The target is a DUF3788 domain-containing protein from Eubacteriales.

Target sequence: MQDVLPTNQDIKEMLGTEKYNVWECICNLIESLYEMDILRKNTSWNNWKYEHKYRRGGKTLCTLYAKDNCFCLQLVFGKAERDKFENEQHTYSEEIQSIYNNSTTYHDGKWMSFEPDISQLEDIGRLLRIKRRPNKK

Starting binder sequence: SKKIKKEYEKMSIAELYKQLRLLMKEIPEVAKEIIEALKKGKKEDDEELNEAISQFYFLLHFYMIAIEVLEEKEKKEKQ

Folding the sequences together gives this model.
Amino acid sequence: MQDVLPTNQDIKEMLGTEKYNVWECICNLIESLYEMDILRKNTSWNNWKYEHKYRRGGKTLCTLYAKDNCFCLQLVFGKAERDKFENEQHTYSEEIQSIYNNSTTYHDGKWMSFEPDISQLEDIGRLLRIKRRPNKK
Amino acid sequence: SKKIKKEYEKMSIAELYKQLRLLMKEIPEVAKEIIEALKKGKKEDDEELNEAISQFYFLLHFYMIAIEVLEEKEKKEKQ
Repeated sequence: MQDVLPTNQDIKEMLGTEKYNVWECICNLIESLYEMDILRKNTSWNNWKYEHKYRRGGKTLCTLYAKDNCFCLQLVFGKAERDKFENEQHTYSEEIQSIYNNSTTYHDGKWMSFEPDISQLEDIGRLLRIKRRPNKK
Repeated sequence: SKKIKKEYEKMSIAELYKQLRLLMKEIPEVAKEIIEALKKGKKEDDEELNEAISQFYFLLHFYMIAIEVLEEKEKKEKQ
């Protein structure tokens, strides 16, 4: 028997109004630019209670994870995406640069995980475009 | 790394066992993705295959750290 997936209201209650507003802004940004499958599941690795994965054609764009009063955005940059980011790294905020430079590489993928702030929406949009070109009209 | 280990150190022994069970469920699922990509003839330069391999190592790293922390906690309880 499968666990029941959380509703948007459940996620809002989990994160609180302020953090949910940022979560919703990020989801809206992604969905306005990309036509993706949304793979949803309950998970508890590292105490995450909800996984919200944007994926298409065997390539993951990004994943959002939620737990009580906390969420993170996770992006994985392979070799080509790392080269692209590094060529323009100094044009990003210092916080985004720090997140990237402190992230671990597993095999060829550099795993950036961070709790987004509303002021980072522009940089997040740029990171997404490194991973995948927008495909929505 | 040390950040992941600190998160697991905050967990109880019961919570760590729960984490390990979930990782043991997810890791084979990713291994299955790798196998399916190889069956399709994907090679070492394929983005899909490399993404799955990267995820596999990511999950294994969490698993290894969780085991390390669990062993440390059980040792302390014996004293």

All the structures and effects described here come from computation, and none was measured in an experiment.

The first design combined Q55Y and F58M, both in the binder's third helix, and came out level with the starting binder in the prediction. Y55 lay against the target's W111, as the glutamine had. F58 had touched three target aromatics, W45, Y106 and W111, and the slimmer methionine kept the latter two. The starting binder remained the parent, the best design so far and the base for further edits.

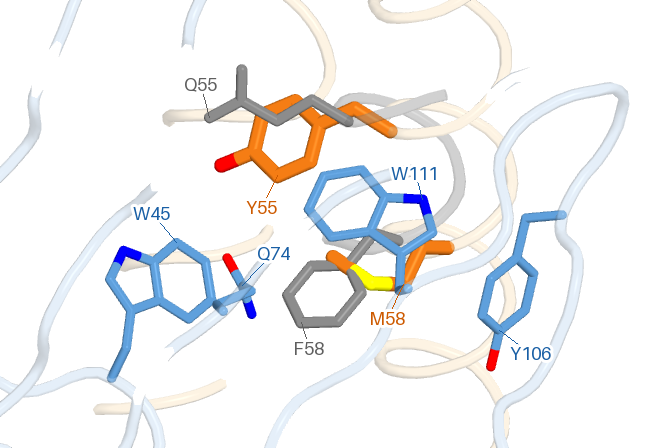
F58M and Q55Y near the target's W45, Y106 and W111, with old side chains in gray, new ones in orange and target residues in blue. In every panel, a dashed line is a polar contact in that particular model; some don't hold up in repeat predictions, and the text doesn't count them.

The second design carried K18E, F58M and I65T, and its predicted effect was positive. In the second helix, K18 had no stable contact, whereas E18 accepted a hydrogen bond from the target's S44. M58 again rested on the target's Y106 and W111, and position 65 stayed off the interface. Since F58M had already appeared in a neutral design, the new bond is a plausible source of the gain, though it was not tested alone. All three edits were carried forward.

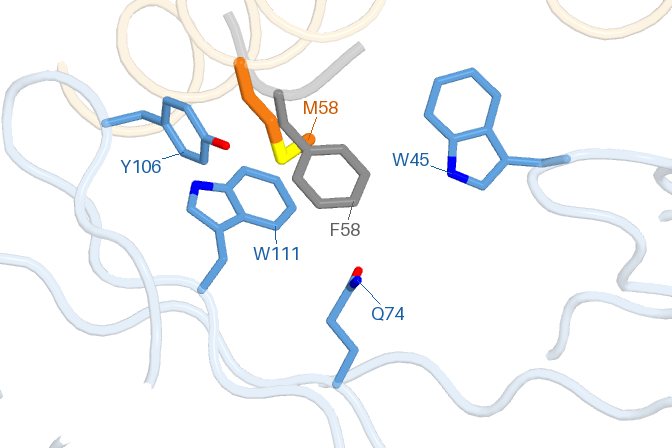
F58M with the target's W45, Q74, Y106 and W111.

M11I with E18K came out behind in the prediction. M11, in the loop after the binder's first helix, had touched the target's N46, and the shorter, branched isoleucine did not. Restoring lysine at 18 removed the bond to the target's S44. Either loss could have mattered, and the parent was kept.

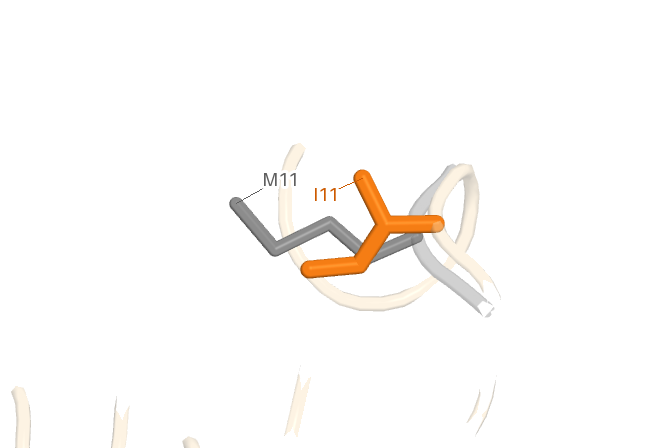
M11I, with the old binder laid onto the new pose and no target residue near enough to draw.

L22N with N50K came out ahead in the prediction and became the parent. In the second helix, L22 had leaned on the target's S44 and W45. The asparagine's amide hydrogen-bonded to both the backbone and side chain of S44, a good match for a polar loop. In the third helix, N50 had only grazed the target's H107 and D108, while the longer, positive lysine formed a salt bridge with D108. Either edit may have helped, and the gain came even though the binder's E18 let go of S44.

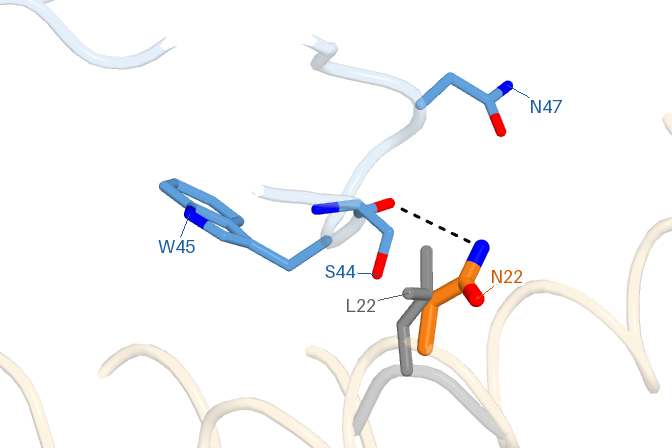
L22N beside the target's S44, W45 and N47, with the old binder laid onto the new pose.

For M11E with S54P, the predicted effect was strongly negative. Position 11 only brushed the target's N47 before and after. S54, in the third helix, had hydrogen-bonded to the target's W111 and to the backbone of Y106 and G109. Proline merely touched G109, and the binder's E48 and K50 lost their salt bridges too. Proline has no hydroxyl and tends to distort a helix, making it the likelier cause. Neither edit was kept.

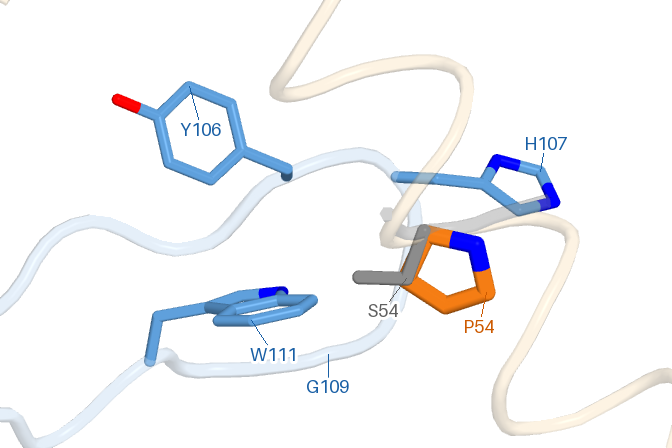
S54P among the target's Y106, H107, G109 and W111.

The next design, K25A, Q55Y and H61D, fell behind the parent in the prediction and was dropped. Y55 now packed against the target's W45 as well as W111, and hydrogen-bonded to W45. D61, further along the third helix, preserved the histidine's hydrogen bond and packing with the target's Y106. A25, in the second helix, gave up only a faint touch on the target's S44. These contacts do not explain the decline.

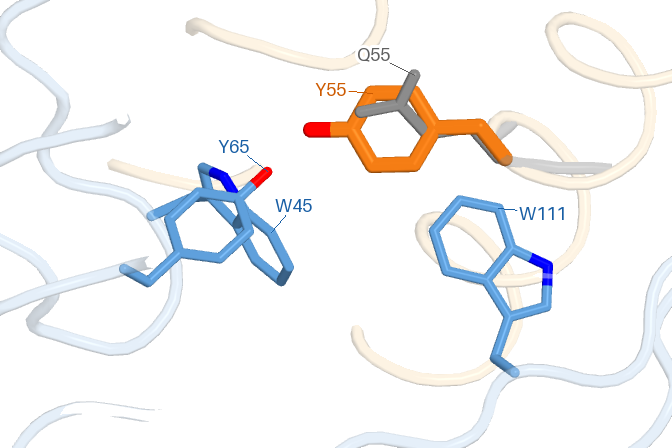
Q55Y with the target's W45, Y65 and W111.

Y8I, E29D, E48Y and E51D together came out far behind in the prediction. The binder's E29 and E48 had formed salt bridges with the target's K41 and R55, respectively. The shorter D29 no longer reached its partner, and the uncharged Y48 only packed against R55. D51 kept the hydrogen bond to the target's T60 and picked up a bridge to R55, while I8 lost a slight contact with the target's N46. Poorer charge pairing may have contributed, but the four edits cannot be separated, and all were discarded.

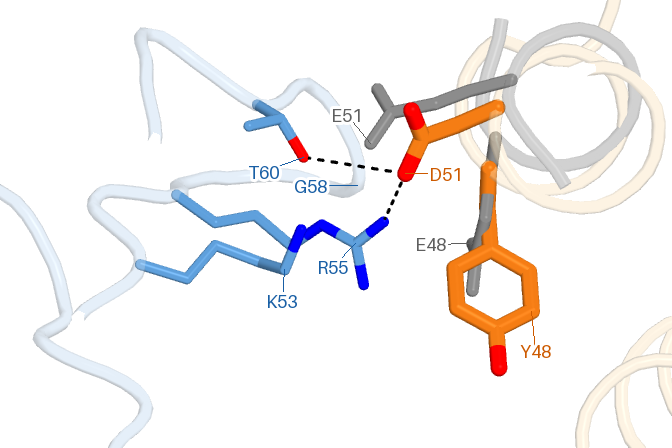
E48Y and E51D near the target's K53, R55, G58 and T60.

N22L with S54A also had a large negative predicted effect, so the parent stood. The complex could not be modelled reliably, leaving no new contacts to read. In the parent, N22 had bonded to the target's S44, and S54 to its Y106, G109 and W111. Earlier parents had tolerated leucine at 22, so suspicion falls mainly on alanine, which lacks the serine's hydroxyl.

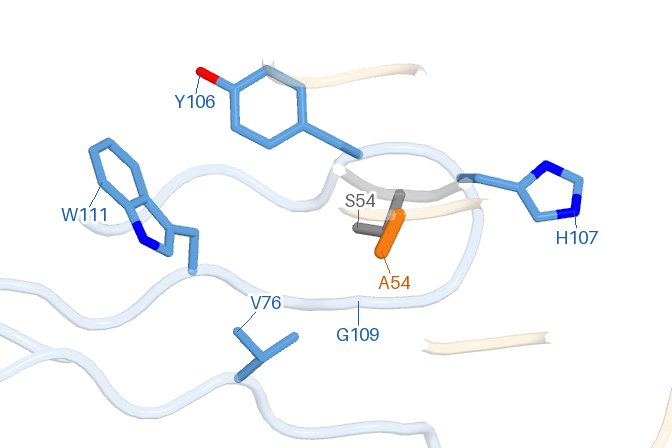
S54A with the target's V76, Y106, H107, G109 and W111.

E7P, E48A and K50F left the prediction about where it was and were not adopted. Position 7, in the first helix, had no lasting contact either way. A48 lost the salt bridge to the target's R55 but made a backbone hydrogen bond with G58. F50 traded the bridge to the target's D108 for packing against G78, D108 and G109. The new contacts may have offset the old, which suggests that neither bridge is indispensable.

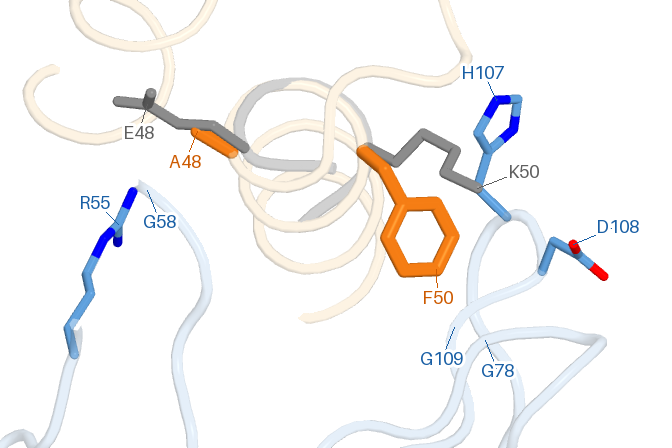
K50F and E48A near the target's R55, G58, G78, H107, D108 and G109.

E7D with E51K landed far behind in the prediction, with no trustworthy binding pose, and was rejected. E7 had been off the interface. The binder's E51, in the third helix, had hydrogen-bonded to the target's T60, close to the positive K53, R55 and K59. A lysine there would probably be repelled, so the charge reversal is the likelier explanation.

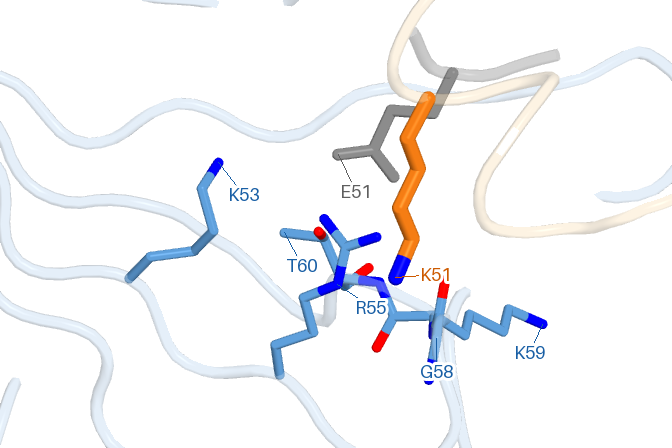
E51K, laid onto the earlier design's pose, with the target's K53, R55, G58, K59 and T60.

K6R, Q55Y and H61D finished even with the parent in the prediction, and the parent stayed. Position 6 made no stable contact as lysine or arginine. Y55 again added a hydrogen bond and packing with the target's W45, and D61 held on to Y106. The same two edits had come out behind alongside K25A, hinting that losing K25 carried a cost, although a benefit from R6 cannot be excluded.

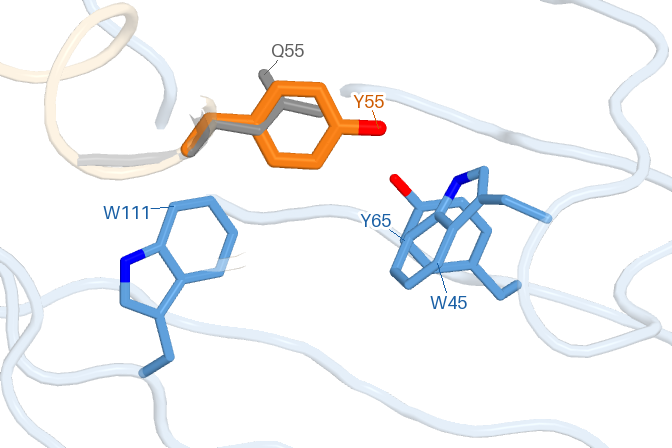
Q55Y beside the target's W45, Y65 and W111.

The predicted effect of I35V, A37L, Q55Y and Y57F was positive, and this design became the parent. Positions 35 and 37, in the second helix, stayed clear of the target. Y55 spanned the target's W45 and W111 and hydrogen-bonded to W45, where glutamine had touched only W111. In the third helix, Y57 had packed against the target's H107, while F57 only skimmed Y106 and H107. A tyrosine between two tryptophans makes chemical sense, but Q55Y had appeared in three designs without a gain, so it cannot take the credit alone.

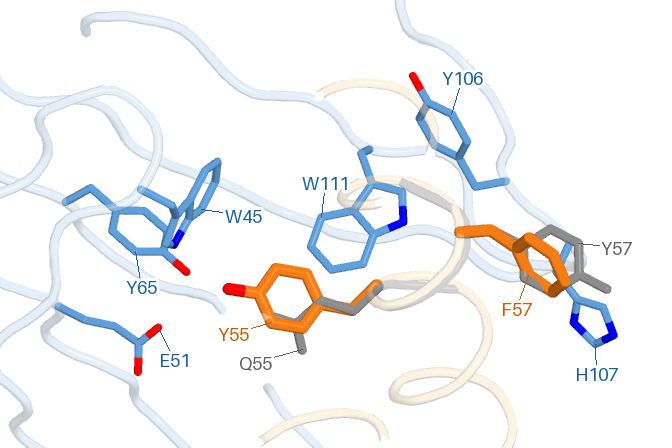
Q55Y and Y57F with the target's W45, E51, Y65, Y106, H107 and W111.

K3D, Y8L, S54T and L59Q came out far behind in the prediction and were discarded. In the first helix, D3 and L8 lost hydrogen bonds to the target's S113 backbone and N46, respectively. In the third, polar Q59 hardly reached the target's W45, which leucine had packed against. T54 retained a hydroxyl yet made none of the serine's hydrogen bonds to the target's Y106, G109 and W111, perhaps because its extra methyl group did not fit. The loss may be shared, but every design that replaced S54 had fared very poorly.

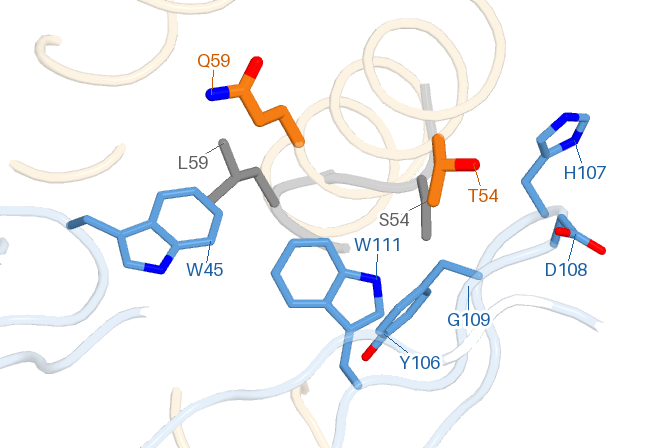
S54T and L59Q near the target's W45, Y106, H107, D108, G109 and W111.

With E51R, F57Y and F62A, the predicted effect was strongly negative and no dependable pose emerged, so the parent was retained. The binder's E51 had paired with the target's R55 and T60, and arginine, like lysine before it, brought positive charge to a positive patch. F62A removed a third-helix ring that had rested on the target's W45. Either could be responsible, whereas F57Y only restored a residue present in earlier parents.

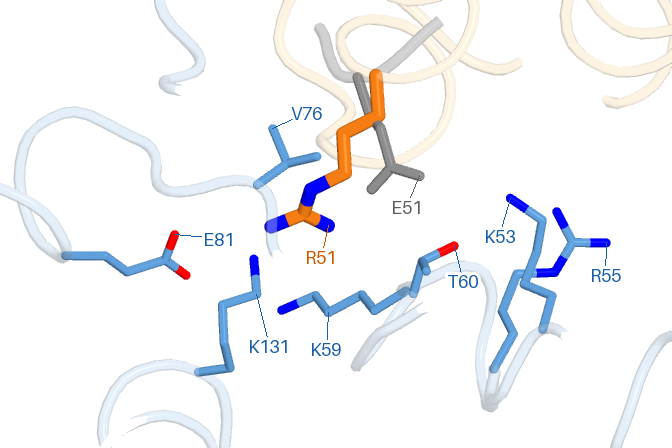
E51R among the target's K53, R55, K59, T60, V76, E81 and K131.

K10A with H61D made no real difference to the prediction and was not carried forward. Position 10, in the first helix, had no steady partner before or after. Aspartate once more reproduced the histidine's hydrogen bond and packing with the target's Y106, suggesting that either polar side chain can serve.

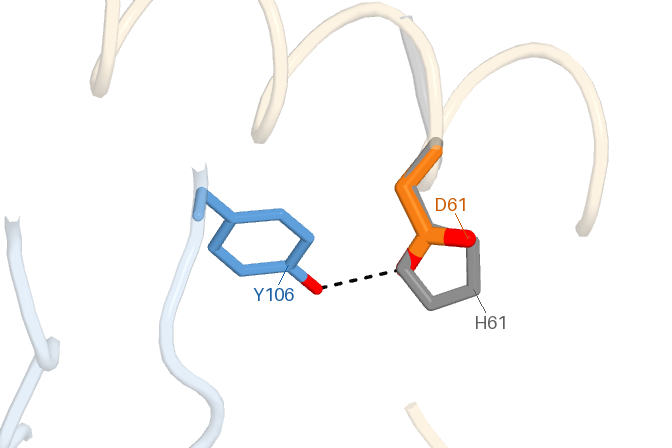
H61D beside the target's Y106.

V30A, F57Y and K75A likewise came out about level in the prediction, leaving the parent in place. Positions 30 and 75, in the second and third helices, had no stable target contacts. Y57 regained the packing against the target's H107 that phenylalanine had largely lost, with no evident benefit.

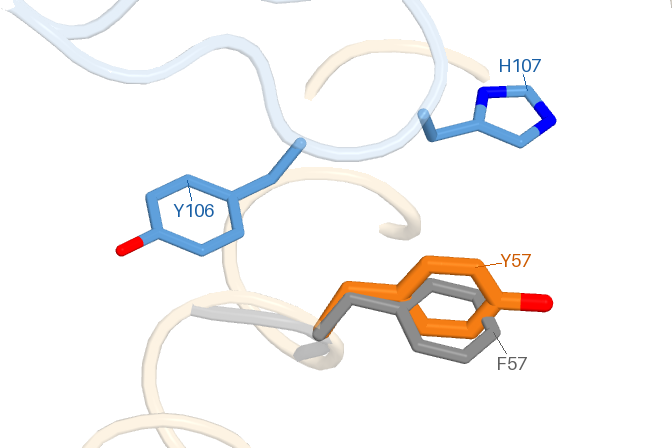
F57Y with the target's Y106 and H107.

The best design overall carried K18E, L22N, I35V, A37L, N50K, Q55Y, Y57F, F58M and I65T. It came out far ahead of the starting binder in the prediction, with a confidently modelled interface.

Final binder sequence: SKKIKKEYEKMSIAELYEQLRNLMKEIPEVAKEIVELLKKGKKEDDEELKEAISYFFMLLHFYMTAIEVLEEKEKKEKQ

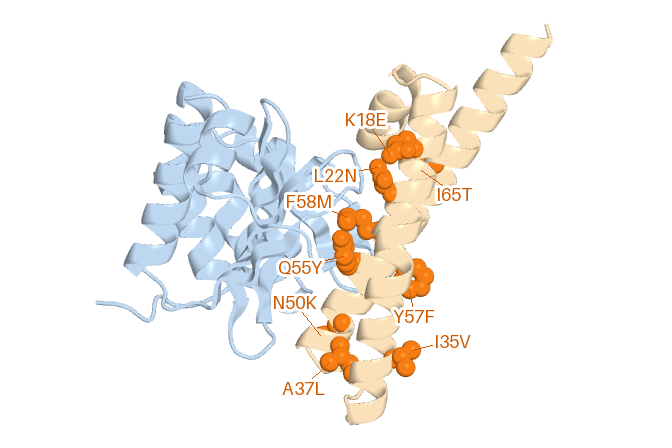
The final complex, with the target in pale blue, the binder in pale orange and the side chains that differ from the start as orange spheres.

For this target, the predictions favor a binder whose third helix covers W45, Y106 and W111 with aromatic and hydrophobic side chains, here Y55, M58, L59 and F62. Beside them, binder position 54 appears to need serine, small enough to fit and able to hydrogen-bond to the target's W111 and nearby backbone. Position 51 favors glutamate, facing the target's R55 and T60. On the second helix, polar Q19 and N22 suit the target's loop from S44 to N47, and E26 pairs with its K41.

There is more freedom at binder position 50 (lysine or phenylalanine against the target's D108), 57 (phenylalanine or tyrosine) and 61 (histidine or aspartate). The predictions argue most strongly against proline, alanine or threonine at 54 and positive charge at 51. They also counsel caution about weakening the packing on the target's W45 or removing several acidic partners of its K41 and R55 at once. Each of these warnings rests on designs with more than one edit.